# Editing a nanobody against cellulose synthase subunit D

Our starting design is a 123-residue nanobody that sits against cellulose synthase subunit D from Pseudacidovorax, mainly through its CDR2 loop. Every structure and binding outcome here comes from prediction, with nothing measured.

Target: MELGEGLPDSELKALFARLGRRVAQSMPLERCQTVAELEAAMNRAWADMRWGFVRLHEDEDRLWLQHHCQPLVASFGSVSLPWAQSFFEGVYEGWLEAQGSPAALAVSALVPDAVEPTVSPRIHLQLHRRADR

Starting nanobody: QVQLQESGGGLVQAGGSLRLSCAASERLLGLKMMGWFRQAPGREREFLAQIIVLIEMTYYAESVKDRTTISRDNAKNTVYLEMNNLNADDTGIYFCAARTNSNGADRTAFEYWGQGTQVTVSS

The predicted pose of the binder on its target:
Amino acid sequence: MELGEGLPDSELKALFARLGRRVAQSMPLERCQTVAELEAAMNRAWADMRWGFVRLHEDEDRLWLQHHCQPLVASFGSVSLPWAQSFFEGVYEGWLEAQGSPAALAVSALVPDAVEPTVSPRIHLQLHRRADR
Amino acid sequence: QVQLQESGGGLVQAGGSLRLSCAASERLLGLKMMGWFRQAPGREREFLAQIIVLIEMTYYAESVKDRTTISRDNAKNTVYLEMNNLNADDTGIYFCAARTNSNGADRTAFEYWGQGTQVTVSS
């Protein structure tokens, strides 16, 4: 499947990240006090869209986000995974910024080392501090 | 053992701004949530703001949300409170507080407290 014929992958990823941020703006979350409340609010929005659900996990150093049952790879195949990842990065960054998370923090999808879940609807993301330049 | 030290208090003119710092003696990573409270003479301690340290997600008391900012220095073990447009009702002792659990709903369950710093707003 080809999306954005003639566009480099980096431009396509940027486009979908911007689209994800627009989704976050159009479906704002209520103000949350805890990570558990944030997960519940995010999942109310995902349920309304029928785009699966997210699990948030906070350990010593990181917040992990596991998005389950997203439809993009199932609809467009594994070639869509890079820009599907960028889309969810944009949504989660937008929601977290609205909750007070600073722009210096970013959400990035994890690149599997040797895993090829070509049909898997699950995307793993983490919240981290942006690298300087 | 965690020690919290507030600074930045003192005399401030009405209409001015308050900028407080809270330095933690140890790693902020073990402190999952930090907050600011204040206590005016003869009144109960009042919640102002909190931040979930790792994700820097913030929450504010309704009475001050329009003029208050809590933030964290990414290079230091320090959390800040900024409050603008001060008036006499803002006079009191300001406390930094911390807890090791970001999932608890009860804000009165903060475990560690600073000694407080006096802020006095004059007209």

We number each chain sequentially, without an antibody scheme. The nanobody's Ile55 rests on target Leu63 and Leu127, its Glu56 pairs with target Arg129, and CDR1 and CDR3 add hydrogen bonds. Each variant is made from, and compared with, the best design so far: the reference. Edited residues always belong to the nanobody.

## Met57 to Val, Asn103 to Phe

We begin with Met57 to Val and Asn103 to Phe, and predicted affinity falls sharply. In the reference, methionine reaches target Cys32, Thr34, Leu38 and Gln99, while asparagine hydrogen-bonds to the target's Ala36 backbone. Shorter reach or the missing polar group could matter, but the variant has no reliable pose to inspect.

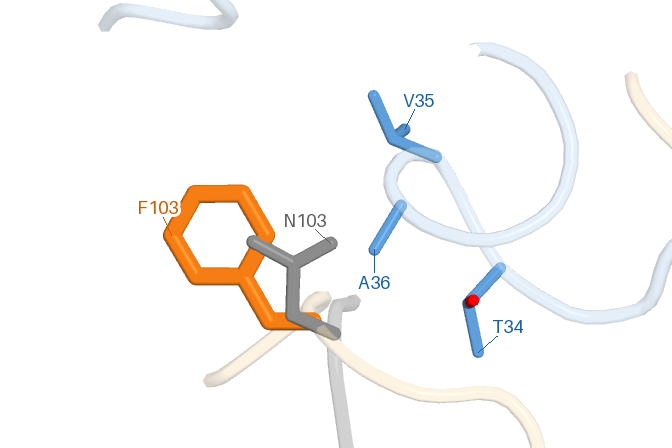
Asn103 to Phe, overlaid on the reference pose, with the old side chain gray, the new orange, and target Thr34, Val35 and Ala36 blue. These views use one predicted model apiece and draw its polar contacts as dashes; some don't hold up in repeat predictions, and the text doesn't count them.

## Tyr59 to Arg, Ser102 to Val

Tyr59 to Arg with Ser102 to Val is predicted to be strongly deleterious. We give up a ring lying against target Gln33 and a hydrogen bond to target Glu58. Where the replacements settle is uncertain.

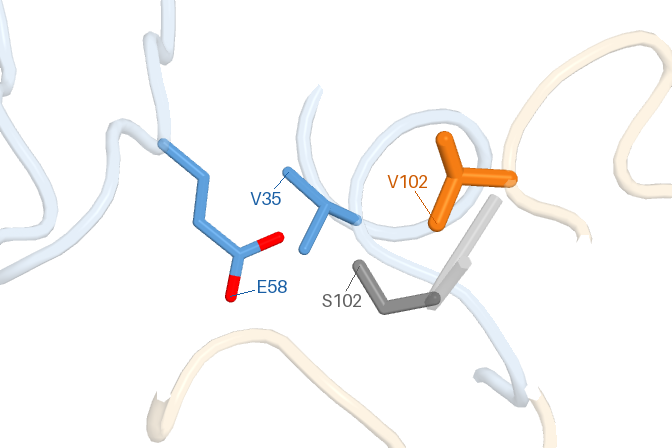
Ser102 to Val, overlaid on the reference pose, beside target Val35 and Glu58.

## Met57 to Leu, Asn103 to Gln

With Met57 to Leu and Asn103 to Gln, predicted affinity falls. Of methionine's partners, leucine keeps only target Gln99. Glutamine trades the bond to target Ala36 for contacts with Thr34 and Val35, apparently too little compensation.

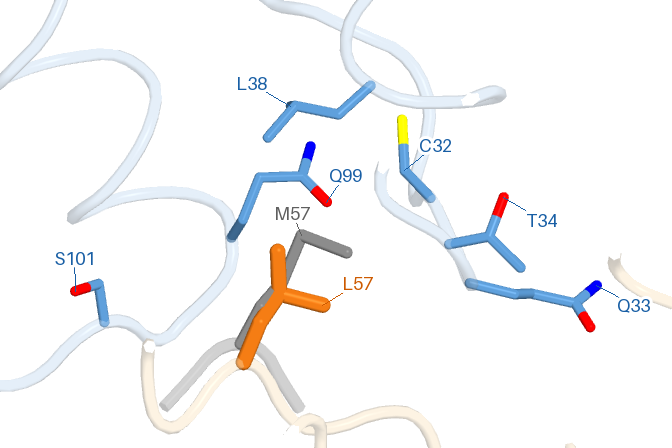
Met57 to Leu among target Cys32, Thr34, Leu38 and Gln99.

## Leu54 to Lys, Tyr59 to Gly

Leu54 to Lys and Tyr59 to Gly make binding far less likely, by the model. Leucine lies against target Glu58, Asp61 and Arg62. Lysine might seem suited to those acids, yet no dependable pose emerges; losing tyrosine's ring may also contribute.

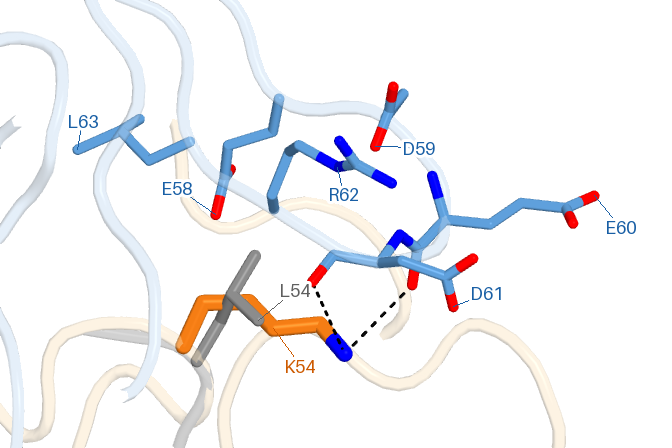
Leu54 to Lys near target Glu58, Asp61 and Arg62.

## Ile55 to Asn, Glu56 to Asp

Now take Ile55 to Asn and Glu56 to Asp: predicted affinity falls steeply. The nanobody cannot be placed confidently. Polar asparagine probably suits target Leu63 and Leu127 poorly, and aspartate has less chain to lay against target Pro102 and Leu105.

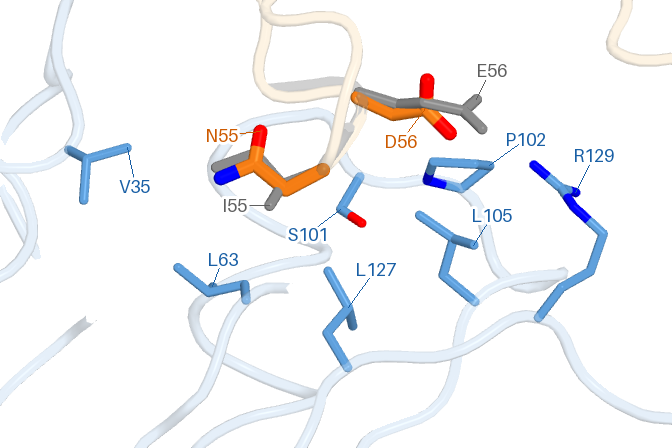
Ile55 to Asn and Glu56 to Asp, overlaid on the reference pose, near target Leu63, Leu127 and Arg129.

## Leu54 to Tyr, Ser102 to Arg

Combining Leu54 to Tyr with Ser102 to Arg is predicted to be highly deleterious. Both original residues touch target Glu58, and both replacements are larger. Crowding is plausible, though we have no trustworthy pose to confirm it.

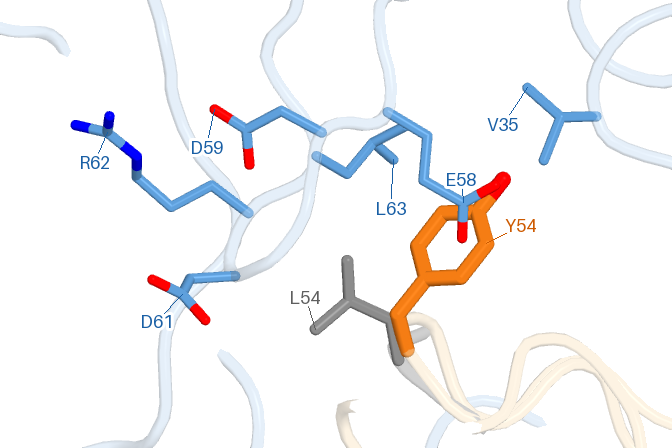
Leu54 to Tyr, overlaid on the reference pose, beside target Glu58, Asp61 and Arg62.

## Ile55 to Leu, Ser102 to Asp

With Ile55 to Leu and Ser102 to Asp, predicted affinity rises. Leucine preserves the contacts with target Leu63 and Leu127 and the backbone hydrogen bond to Ser101. Aspartate meets target Val35, but replaces the bond to Glu58 with a nearby like charge. Elsewhere, nanobody Lys32 loses target Asp59, and nanobody Met57 loses target Thr34. These contacts don't readily explain the gain. Both edits enter the reference.

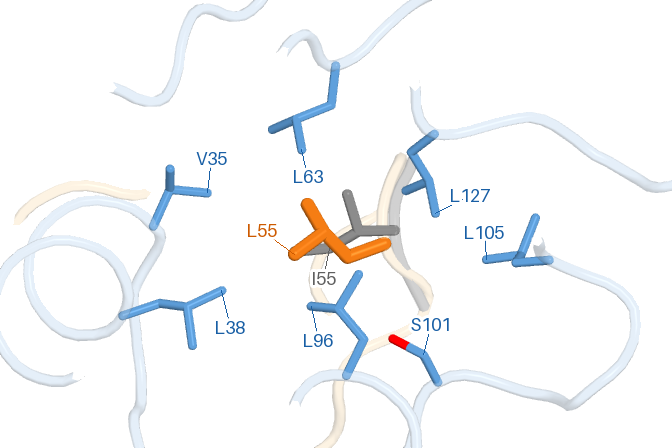
Ile55 to Leu among target Leu63, Leu96, Ser101 and Leu127.

## Glu56 to Asp, Met57 to Leu

After Glu56 to Asp and Met57 to Leu, the nanobody is much less likely to bind, by the model. Aspartate keeps the salt bridge to target Arg129 but loses Leu105, while leucine exchanges target Cys32 for Gly100. Preserving the charge pair seems insufficient; reach and shape probably matter too.

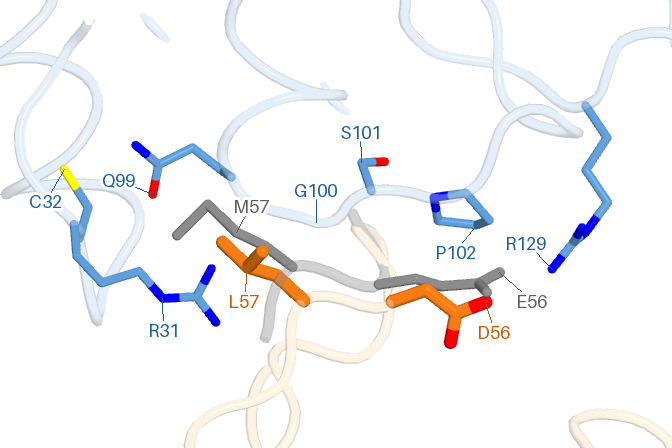
Glu56 to Asp and Met57 to Leu near target Cys32, Gln99, Pro102 and Arg129.

## Asn103 to His, Arg107 to Ser

Asn103 to His plus Arg107 to Ser is predicted to be deleterious. Histidine gains contact with target Val35, but short serine loses arginine's hydrogen bond to target Gln33, which may outweigh it.

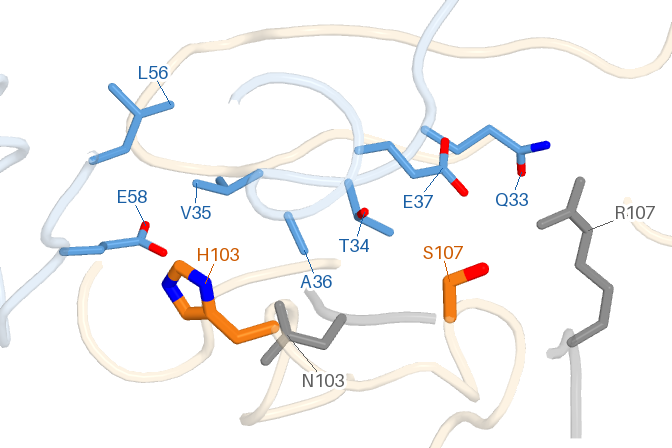
Asn103 to His and Arg107 to Ser beside target Gln33, Thr34 and Val35.

## Asp102 to Ser, Ala105 to Gly

Change Asp102 to Ser and Ala105 to Gly, and predicted affinity falls. Serine recovers its hydrogen bond to target Glu58 and adds a backbone bond with Val35, while position 105 only grazes the target either way. The contacts leave this result unexplained.

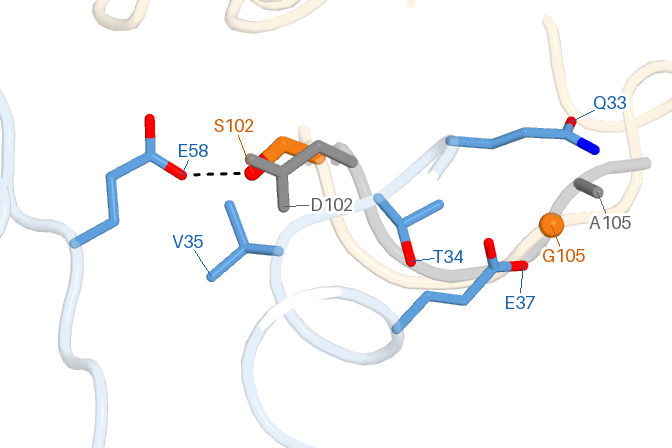
Asp102 to Ser and Ala105 to Gly near target Thr34, Val35 and Glu58.

## Leu54 to Phe, Tyr59 to Asn

Leu54 to Phe with Tyr59 to Asn makes modelled binding far less likely. No convincing pose remains. Phenylalanine may fit leucine's site poorly, and asparagine lacks the ring that covers target Arg31 and Gln33.

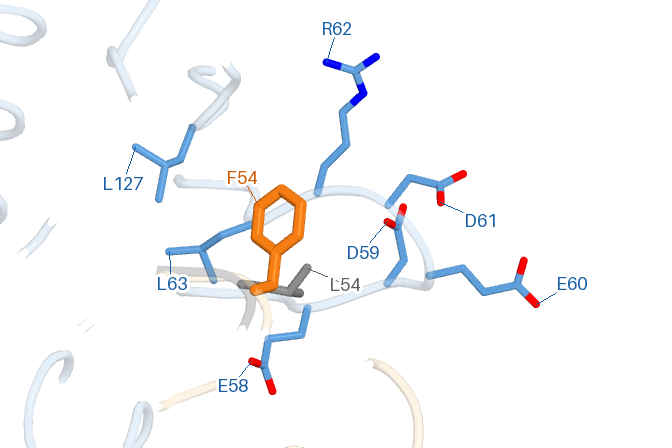
Leu54 to Phe beside target Glu58, Asp61 and Arg62.

## Leu54 to Ile, Leu55 to Pro

For Leu54 to Ile and Leu55 to Pro, predicted affinity falls a long way. Isoleucine retains only target Asp61. Proline, which has no backbone NH, loses the bond to target Ser101 and the contact with Leu127. Nanobody Gln50 and Ile52 also lose contacts, suggesting the loop shifts.

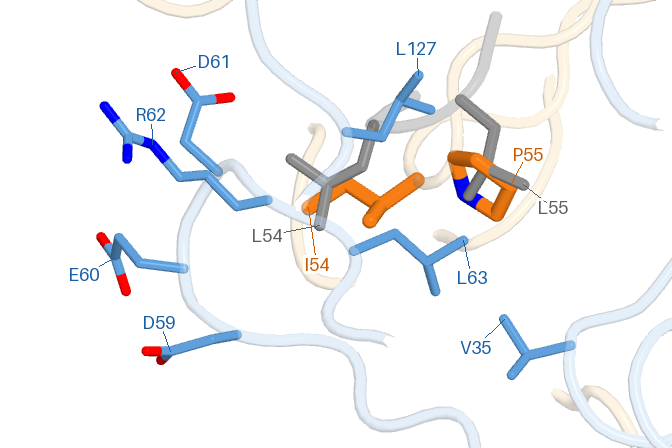
Leu54 to Ile and Leu55 to Pro near target Asp61, Leu63 and Leu127.

## Tyr59 to Asp, Arg107 to Gln

Together, Tyr59 to Asp and Arg107 to Gln are predicted to be severely deleterious. Aspartate hydrogen-bonds to target Gln33 but gives up Arg31, and glutamine finds no lasting partner. The new bond apparently cannot replace the ring and arginine together.

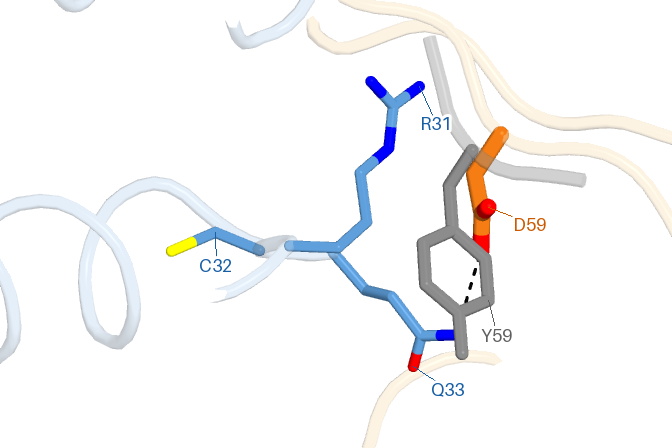
Tyr59 to Asp beside target Arg31, Cys32 and Gln33.

## Thr58 to Pro, Tyr59 to Phe

Thr58 to Pro and Tyr59 to Phe make binding more likely, by the model. Proline trades threonine's backbone bond to target Arg31 for contact with Gly100. Phenylalanine still covers target Arg31 and Gln33, so tyrosine's hydroxyl looks dispensable. Nanobody Leu55 now also reaches target Leu96. Proline may steady the loop, though we cannot separate the edits. Both join the reference.

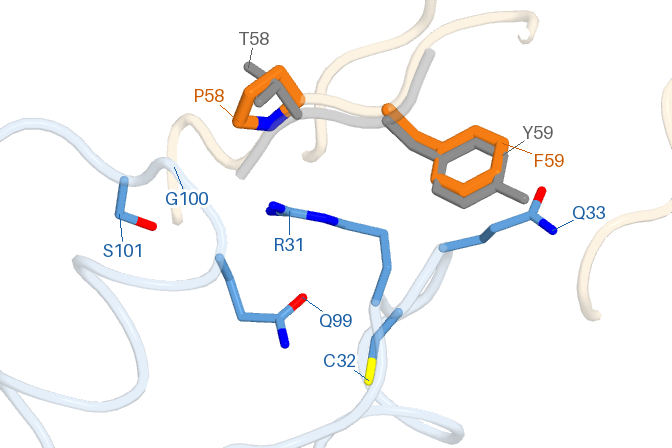
Thr58 to Pro and Tyr59 to Phe near target Arg31, Gln33 and Gly100.

## Leu55 to Gln, Gly104 to Lys

With Leu55 to Gln and Gly104 to Lys, predicted affinity falls sharply. The placement becomes unreliable. Glutamine would bring a polar group among the target's leucines, and lysine would add bulk where glycine just brushes target Thr34.

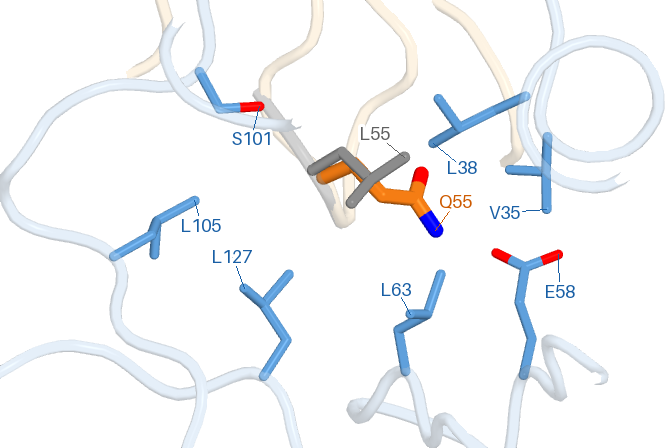
Leu55 to Gln, overlaid on the reference pose, near target Leu63, Ser101 and Leu127.

## Ile52 to Pro, Leu55 to Ile

Ile52 to Pro alongside Leu55 to Ile is predicted to be strongly deleterious. The model finds no clear pose. Since the starting design accommodates Ile55, suspicion falls on proline, which may disturb position 52's fit against target Thr34 and Val35.

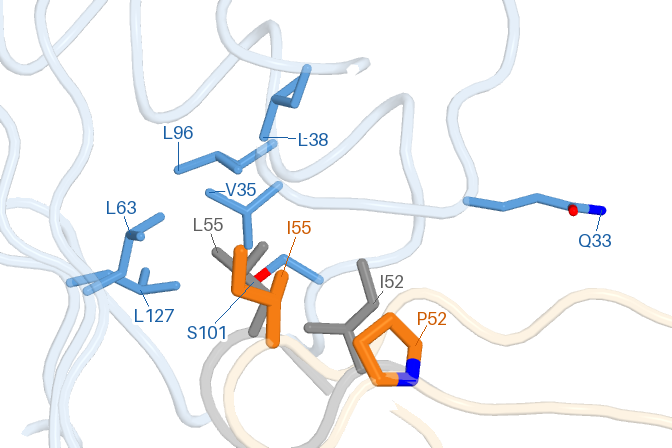
Ile52 to Pro and Leu55 to Ile near target Val35, Leu63 and Leu127.

## What this target wants

The best design carries Ile55 to Leu, Thr58 to Pro, Tyr59 to Phe and Ser102 to Asp, and its predicted affinity is far above the starting design's.

Final nanobody: QVQLQESGGGLVQAGGSLRLSCAASERLLGLKMMGWFRQAPGREREFLAQIIVLLEMPFYAESVKDRTTISRDNAKNTVYLEMNNLNADDTGIYFCAARTNDNGADRTAFEYWGQGTQVTVSS

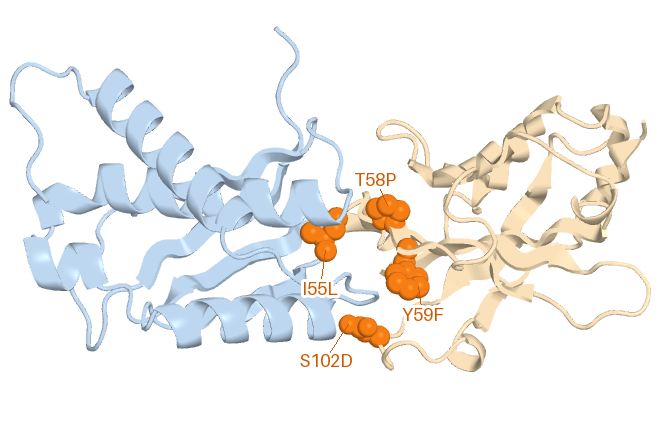
The final complex, with the target pale blue, the nanobody pale orange and the changed side chains as orange spheres.

The predictions favor an interface carried by CDR2. At its center, nanobody Leu55 offers a hydrophobic side chain to target Leu63, Leu96 and Leu127, and a backbone bond to Ser101. Around it, the favored nanobody has aliphatic Ile52 and Leu54, long acidic Glu56 facing target Arg129, flexible Met57, and Pro58 followed by an aromatic ring. In CDR3, it keeps Asp102, for unclear reasons, and Arg107 to bond with target Gln33.

Because the edits come in pairs, each single-position preference is an inference. Still, the predictions argue against polar residues at 55, aromatic or charged ones at 54, proline at 52 or 55, shorter side chains at 56, 57 or 107, and removing the ring at 59.